Scientist: The target is the Stage 0 sporulation protein A homolog from the Terrabacteria group.

Target sequence: MASKQRILIVDDDENIAELISLYLTKECYETKIVYDGESALSELSVFKPNLILLDLMLPGIDGYQVCREIRKNNNVPIIMLSAKGETFDKVLGLELGADDYIIKPFETKEMVARVKAVLRRYHMPQSIGVDSSNAKCVNYPDLSINLDNYSVNYMGKNVEMPPKELELLYFLASAPNQVFTREQLLDNIWGYEYIGDTRTVDVHIKRIREKIKDHAHWNIETVWGIGYKFVTK

Starting nanobody, numbered sequentially along the chain: QVQLVESGGGLVQAEGSLRLSCLVSGDAFRLYPMGWYRQAPGKQREFVARINMVDITHYADSVRGRFTISKDNSKKTLYLQMGSLQPEDTAVYYCRLRIGGDYWGQGTQVTVSS

The two are predicted to dock like this:
Amino acid sequence: MASKQRILIVDDDENIAELISLYLTKECYETKIVYDGESALSELSVFKPNLILLDLMLPGIDGYQVCREIRKNNNVPIIMLSAKGETFDKVLGLELGADDYIIKPFETKEMVARVKAVLRRYHMPQSIGVDSSNAKCVNYPDLSINLDNYSVNYMGKNVEMPPKELELLYFLASAPNQVFTREQLLDNIWGYEYIGDTRTVDVHIKRIREKIKDHAHWNIETVWGIGYKFVTK
Amino acid sequence: QVQLVESGGGLVQAEGSLRLSCLVSGDAFRLYPMGWYRQAPGKQREFVARINMVDITHYADSVRGRFTISKDNSKKTLYLQMGSLQPEDTAVYYCRLRIGGDYWGQGTQVTVSS
């Protein structure tokens, strides 16, 4: 029996909540919508969500108060939703224990990607036990990427990659279905001290694609006008 | 607004150890790469170490093998464990984060005596 991860959606705007639910359900998540903070707190023990999307502007207790109450006894990941033009205290939200935030209006694909990234990190297996490698390693069908020994196995064969190509591939594959801008990729792989052109990222993606072709279950996707993501299917 | 606060600096004998901490206010801690930099008297600020969102680390050649960068997401703290310290490591150490703007801590002084 397949078990779906459960996502609690807390937003008093019915149209936004139903849009979020629609797209998360398409990604095989089970969703529940509540429209105020008190209901969100009640649903923690009933629905037992694996992640909460929490609007800051709620009737009754607001999203900051809800986050504070949840964190007294629960580590469930929380992504806060904030409207453009609202006074948003990002520092306060994160100090209260939120794991990420999204500003409305948002791309639904970005929202889904952030949910997946947070769930993966929160549920990422600790290295104790079965896979005692503690290695920085990512596995997909016909693709294994090992940063500790700088190896890539693709379709059963080792593939030679320069360090920056391997780091870029590992980075994207470690955060699947999340769009990264060229600037974000440059900062994460080459660092803040790198002064070169963001087209460096494009060159490295091209070189990776020459070695690692699209696969039925994953590929590196160009998100035109934005950047790149590693897509899983 | 993001605020970075360093601590852990001080005076230490050569071959000694120190651990620097950088407390970060804000969600950027998990989302963006962070780094340590240092500036010795009369010199330009130089890169020391960085760690990115997926824990890939890089070090300046001068500190490789002696320093270790790490982070604790639950405490929103970036660390620099400094071992085998030498007088040449004497500097003000800064943590750095870039989100829209470039954010630096106030710096913490490390002095290594012979």

Nothing here is measured: all structures and effects on binding are model predictions.

What happens when the nanobody takes Asp27Asn and Arg30Ser in CDR1, with Asn52His in CDR2?

Colleague: Predicted binding is greatly reduced, and no reliable pose emerges. Asp27 and Arg30 have no steady contacts to lose, whereas Asn52 rests against the target's Asn188 and hydrogen-bonds to its backbone. A bulkier histidine may not fit there, though the three mutations cannot be separated.

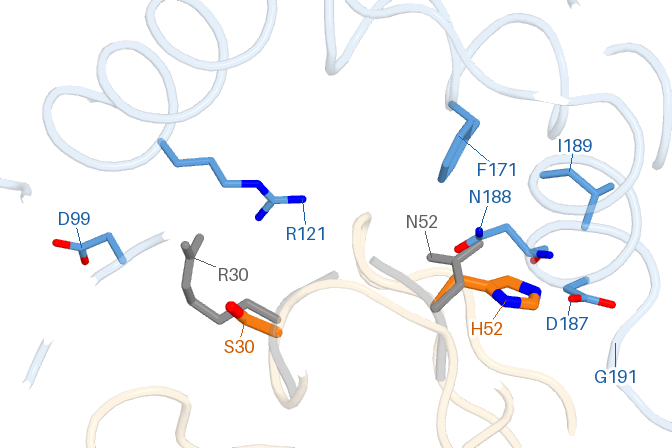
Asn52His and Arg30Ser overlaid on the parent pose, with the target's Phe171, Asp187 and Asn188 among the residues drawn (old side chains gray, new ones orange, target blue). Each close-up shows one of several predicted models, with close polar atoms joined by dashes; a bond that most other predictions lack is treated as absent in the text.

Scientist: What about Asp27Asn with Met53Gln in CDR2 and Arg96Tyr in CDR3?

Colleague: That scores below the parent sequence, still the starting nanobody. Met53 lies against the target's Phe171 and Phe180. In a shifted pose, glutamine keeps Phe171 and the backbone hydrogen bond to Asn188 but loses Phe180. Tyr96 meets the target's Tyr192 as arginine does, and position 27 stays uninvolved. A polar amide may suit the two phenylalanines poorly, but that is not tested alone.

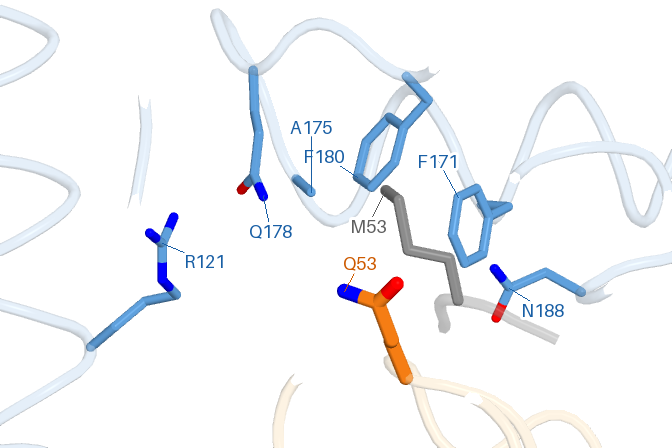
Met53Gln with the target's Phe171, Phe180 and Asn188.

Scientist: And Arg30Phe by itself?

Colleague: Predicted binding is essentially unchanged, so the parent sequence stays. Neither side chain makes steady contact with the target. The pose moves and the nanobody's His58 gains a hydrogen bond to the target's Lys164, with no evident net benefit.

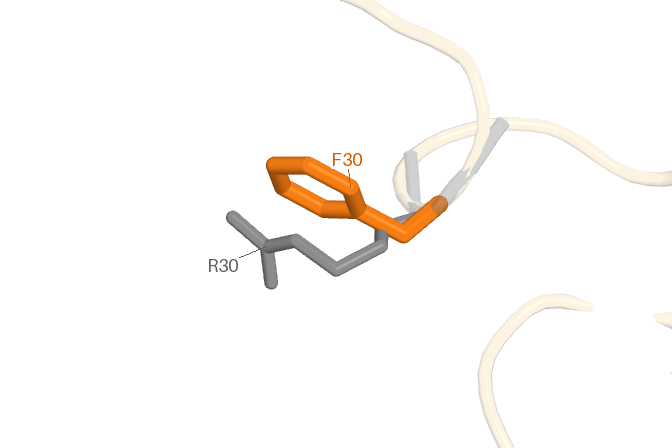
Arg30Phe with the old binder overlaid on the new pose, and no target residue near enough to draw.

Scientist: How do Arg50Leu, Asn52Asp and Thr57Ser fare together in CDR2?

Colleague: They bring a large predicted loss, with no dependable placement on the target. In the parent sequence, Arg50 forms a salt bridge with the target's Glu193 and rests on Gly191. Leucine cannot supply that charge. Aspartate at 52 also lacks the amide that can donate a hydrogen bond to the target's Asn188 backbone. Either could matter, while Thr57 has no steady contact to give up.

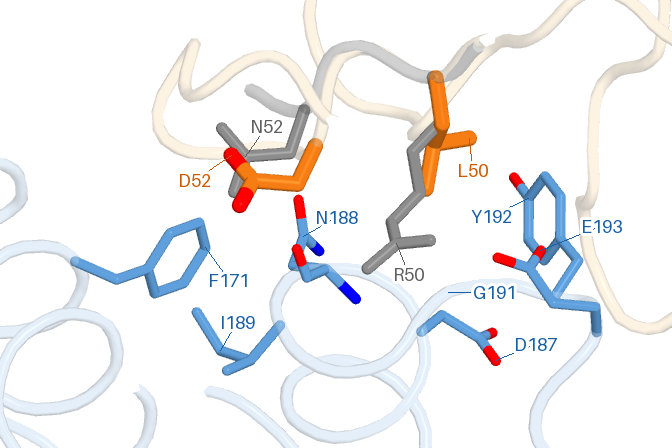
Arg50Leu and Asn52Asp overlaid on the parent pose, with the target's Asn188, Gly191 and Glu193.

Scientist: What does Ile56Trp do in the same loop?

Colleague: It scores far below the parent sequence, and the complex cannot be modelled with confidence. Ile56 nestles against the target's Leu147, Glu167 and Tyr170. Tryptophan is also hydrophobic, so its large, rigid ring system is the likelier problem.

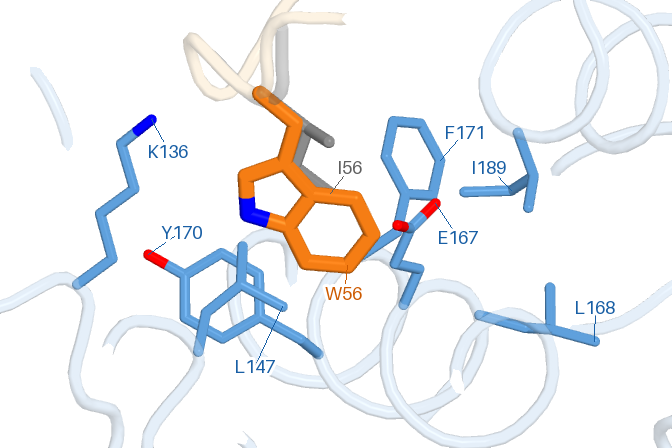
Ile56Trp overlaid on the parent pose, with the target's Leu147, Glu167 and Tyr170.

Scientist: Suppose His58Tyr in CDR2 comes with Arg98Lys and Ile99Pro in CDR3?

Colleague: That comes out ahead in the prediction and becomes the parent sequence. The pose shifts, and Tyr58 keeps histidine's hydrogen bond to the target's Glu167, while also lying against Glu167 and Ile189 and bonding to the Ile189 backbone. Lys98 gives up arginine's salt bridge to the target's Asp187 but retains the packing and backbone hydrogen bond with Tyr192. Position 99 has no steady contact either way. Tyrosine's longer reach is a plausible explanation, but the gain belongs to the trio.

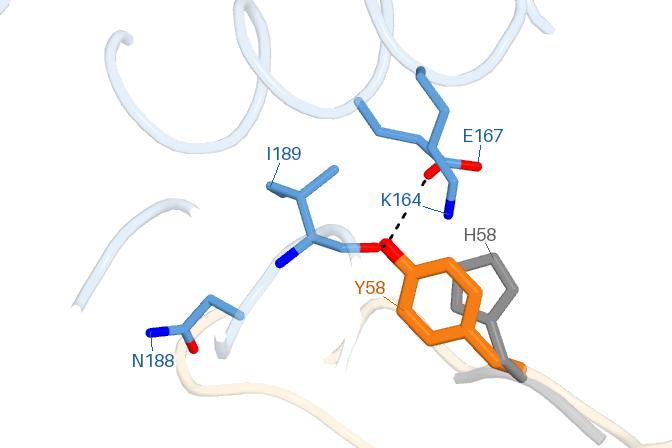
His58Tyr with the target's Lys164, Glu167, Asn188 and Ile189.

Scientist: What about Tyr32Asn in CDR1?

Colleague: It scores about level with the parent sequence and is not kept. Tyr32 only grazes the target's Tyr192, and asparagine just brushes Tyr192 and Asn188. The ring seems to contribute little at this edge of the interface.

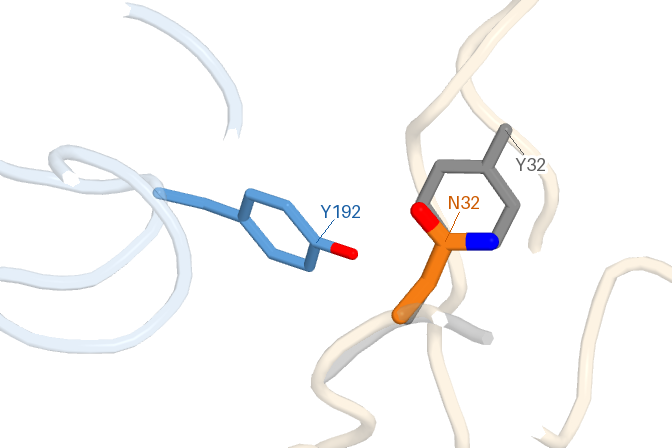
Tyr32Asn with the target's Tyr192.

Scientist: And Ile56Tyr?

Colleague: Predicted binding is reduced. The pose changes, with tyrosine still touching the target's Leu147 and Glu167, reaching Lys136 and hydrogen-bonding to Tyr150, but losing Tyr170. Together with tryptophan, this suggests that the site accommodates aromatic rings poorly, even when they find new partners.

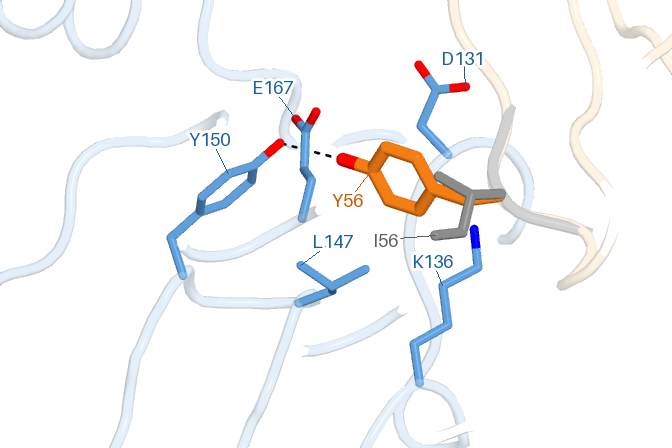
Ile56Tyr with the old binder overlaid on the new pose, showing the target's Lys136, Leu147, Tyr150 and Glu167.

Scientist: How about Ile56Thr and Tyr58Asp, plus Leu97Phe in CDR3?

Colleague: The design falls far behind in the prediction. In an altered pose, the small, polar Thr56 hardly reaches the target's Leu147 and Tyr170, and Asp58 holds none of tyrosine's contacts. Its negative charge may also be unwelcome near the target's Glu167. Position 97 only skims the target's Tyr192, before and after. CDR1 picks up contacts with the target's Asn188 and Gln184, but these apparently cannot offset the losses in CDR2.

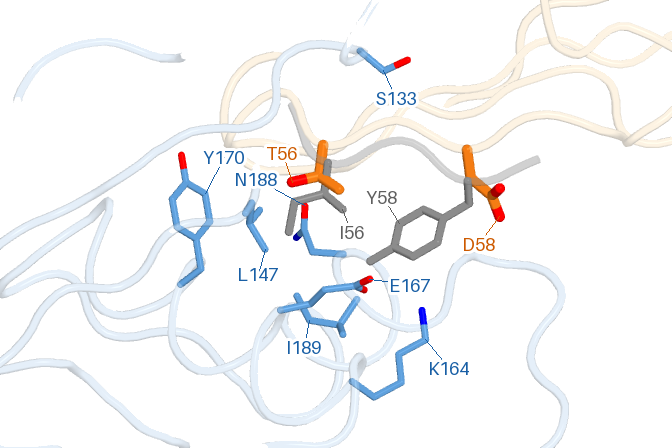
Ile56Thr and Tyr58Asp with the target's Leu147, Glu167, Tyr170 and Ile189.

Scientist: What happens with Met53Ile?

Colleague: There is a predicted gain, and the mutation joins the parent sequence. Like methionine, isoleucine sits against the target's Phe171 and Phe180 and keeps the backbone hydrogen bond to Asn188, so the contacts do not explain the difference. A branched, less flexible side chain may simply settle more readily against those rings.

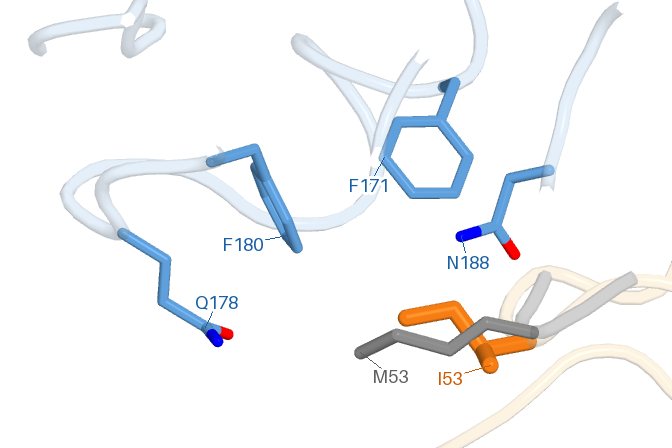
Met53Ile with the target's Phe171, Gln178, Phe180 and Asn188.

Scientist: And Ile56Met?

Colleague: Predicted binding is improved, so this is carried forward too. Methionine keeps the target's Leu147, Glu167 and Tyr170 and extends to Phe171 and Ile189. Meanwhile, the nanobody's Val54 loses contact with Tyr170, and Tyr58 loses its bond to the Ile189 backbone. A slender, flexible hydrophobic chain probably reaches into space that isoleucine leaves empty and that rigid rings cannot easily enter.

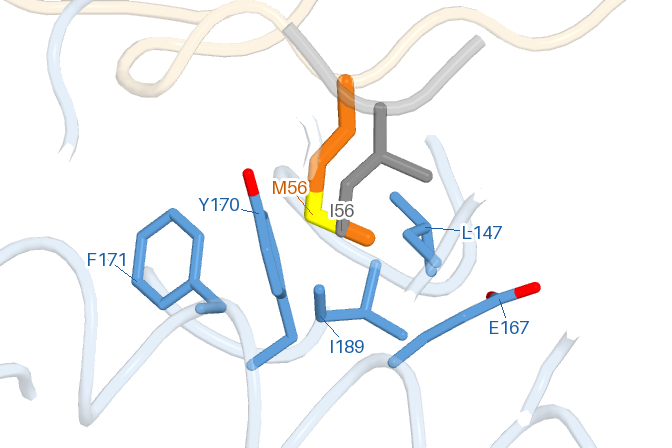
Ile56Met with the target's Leu147, Glu167, Tyr170, Phe171 and Ile189.

Scientist: What does Arg96Ile do?

Colleague: It scores below the parent sequence. Arg96 lies against the target's Tyr192, whereas isoleucine makes no steady contact, presumably because it is too short. The nanobody's framework residue Tyr37 also stops packing against the target's Glu193, although Asp55 in CDR2 gains a backbone hydrogen bond to the target's Lys136.

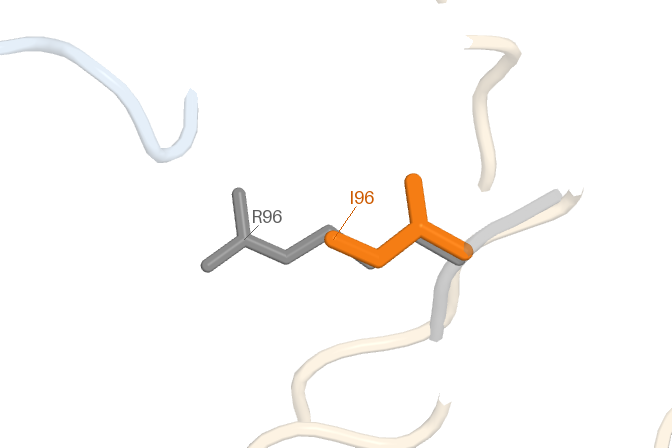
Arg96Ile with the old binder overlaid on the new pose, and no target residue close enough to draw.

Scientist: And Pro33Ala in CDR1?

Colleague: The result is a predicted loss. Proline's ring touches the target's Asp187, Asn188 and Tyr192. Alanine preserves the backbone hydrogen bond to Tyr192, but its methyl group packs only against Asn188. The ring probably matters as a contact surface, and it may also steady the loop.

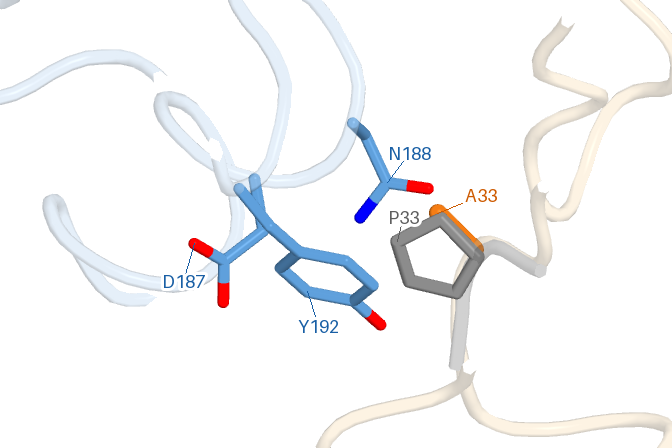
Pro33Ala with the target's Asp187, Asn188 and Tyr192.

Scientist: What about Arg50Phe, Asn52Gln and Lys98Trp together?

Colleague: Predicted binding is sharply reduced, leaving no trustworthy pose to inspect. In the parent sequence, Arg50 pairs with the target's Glu193 and bonds to the Ile189 backbone, and a phenylalanine side chain can do neither. Asn52 fits against the target's Phe171 and Asn188, where glutamine may be too long. Tryptophan adds bulk where Lys98 meets the target's Tyr192. Any of these could contribute.

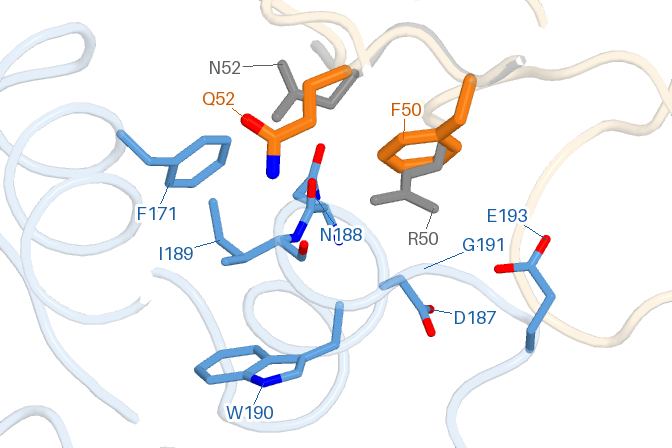
Arg50Phe and Asn52Gln overlaid on the parent pose, with the target's Phe171, Asn188, Ile189 and Glu193.

Scientist: Which design is best overall?

Colleague: The one combining Met53Ile, Ile56Met, His58Tyr, Arg98Lys and Ile99Pro. It scores far above the starting nanobody, with a confidently predicted interface.

Final sequence: QVQLVESGGGLVQAEGSLRLSCLVSGDAFRLYPMGWYRQAPGKQREFVARINIVDMTYYADSVRGRFTISKDNSKKTLYLQMGSLQPEDTAVYYCRLKPGGDYWGQGTQVTVSS

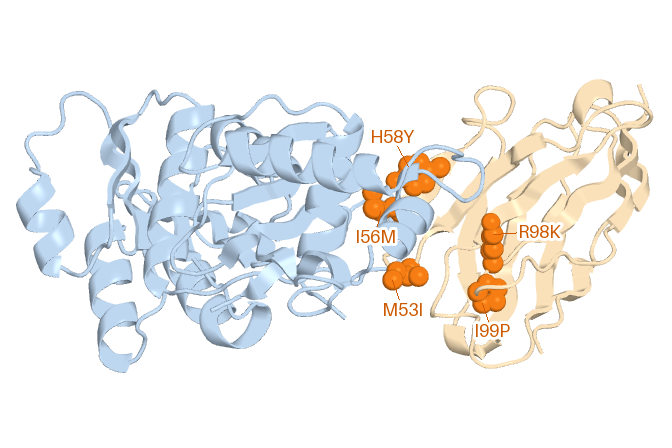
The whole final complex, with the target pale blue, the binder pale orange and the side chains that differ from the start as orange spheres.

Scientist: So what does this target want from a binder?

Colleague: The predictions favor hydrophobic, nonaromatic side chains in CDR2: isoleucine at 53 against the target's Phe171 and Phe180, and flexible methionine at 56 among Leu147, Tyr170, Phe171 and Ile189. Tyrosine at 58 offers a ring and a hydrogen bond to the target's Glu167, though its benefit is seen only alongside other mutations.

They also favor surrounding the target's Tyr192 with the nanobody's Pro33 and long side chains at 96 and 98. The target's Glu193 is met by Arg50 and the framework's Tyr37 and Phe47, while Asn52 bonds to the target's Asn188 backbone. Arg50 and Asn52 look worth keeping, since every design changing either scores far lower, although neither is changed alone.

The predictions argue against aromatic rings at 56, against shortening 33 or 96, and, less certainly, against polar replacements at 53 or 56 and an acid at 58. Positions 30 and 32 make little difference with the substitutions tried.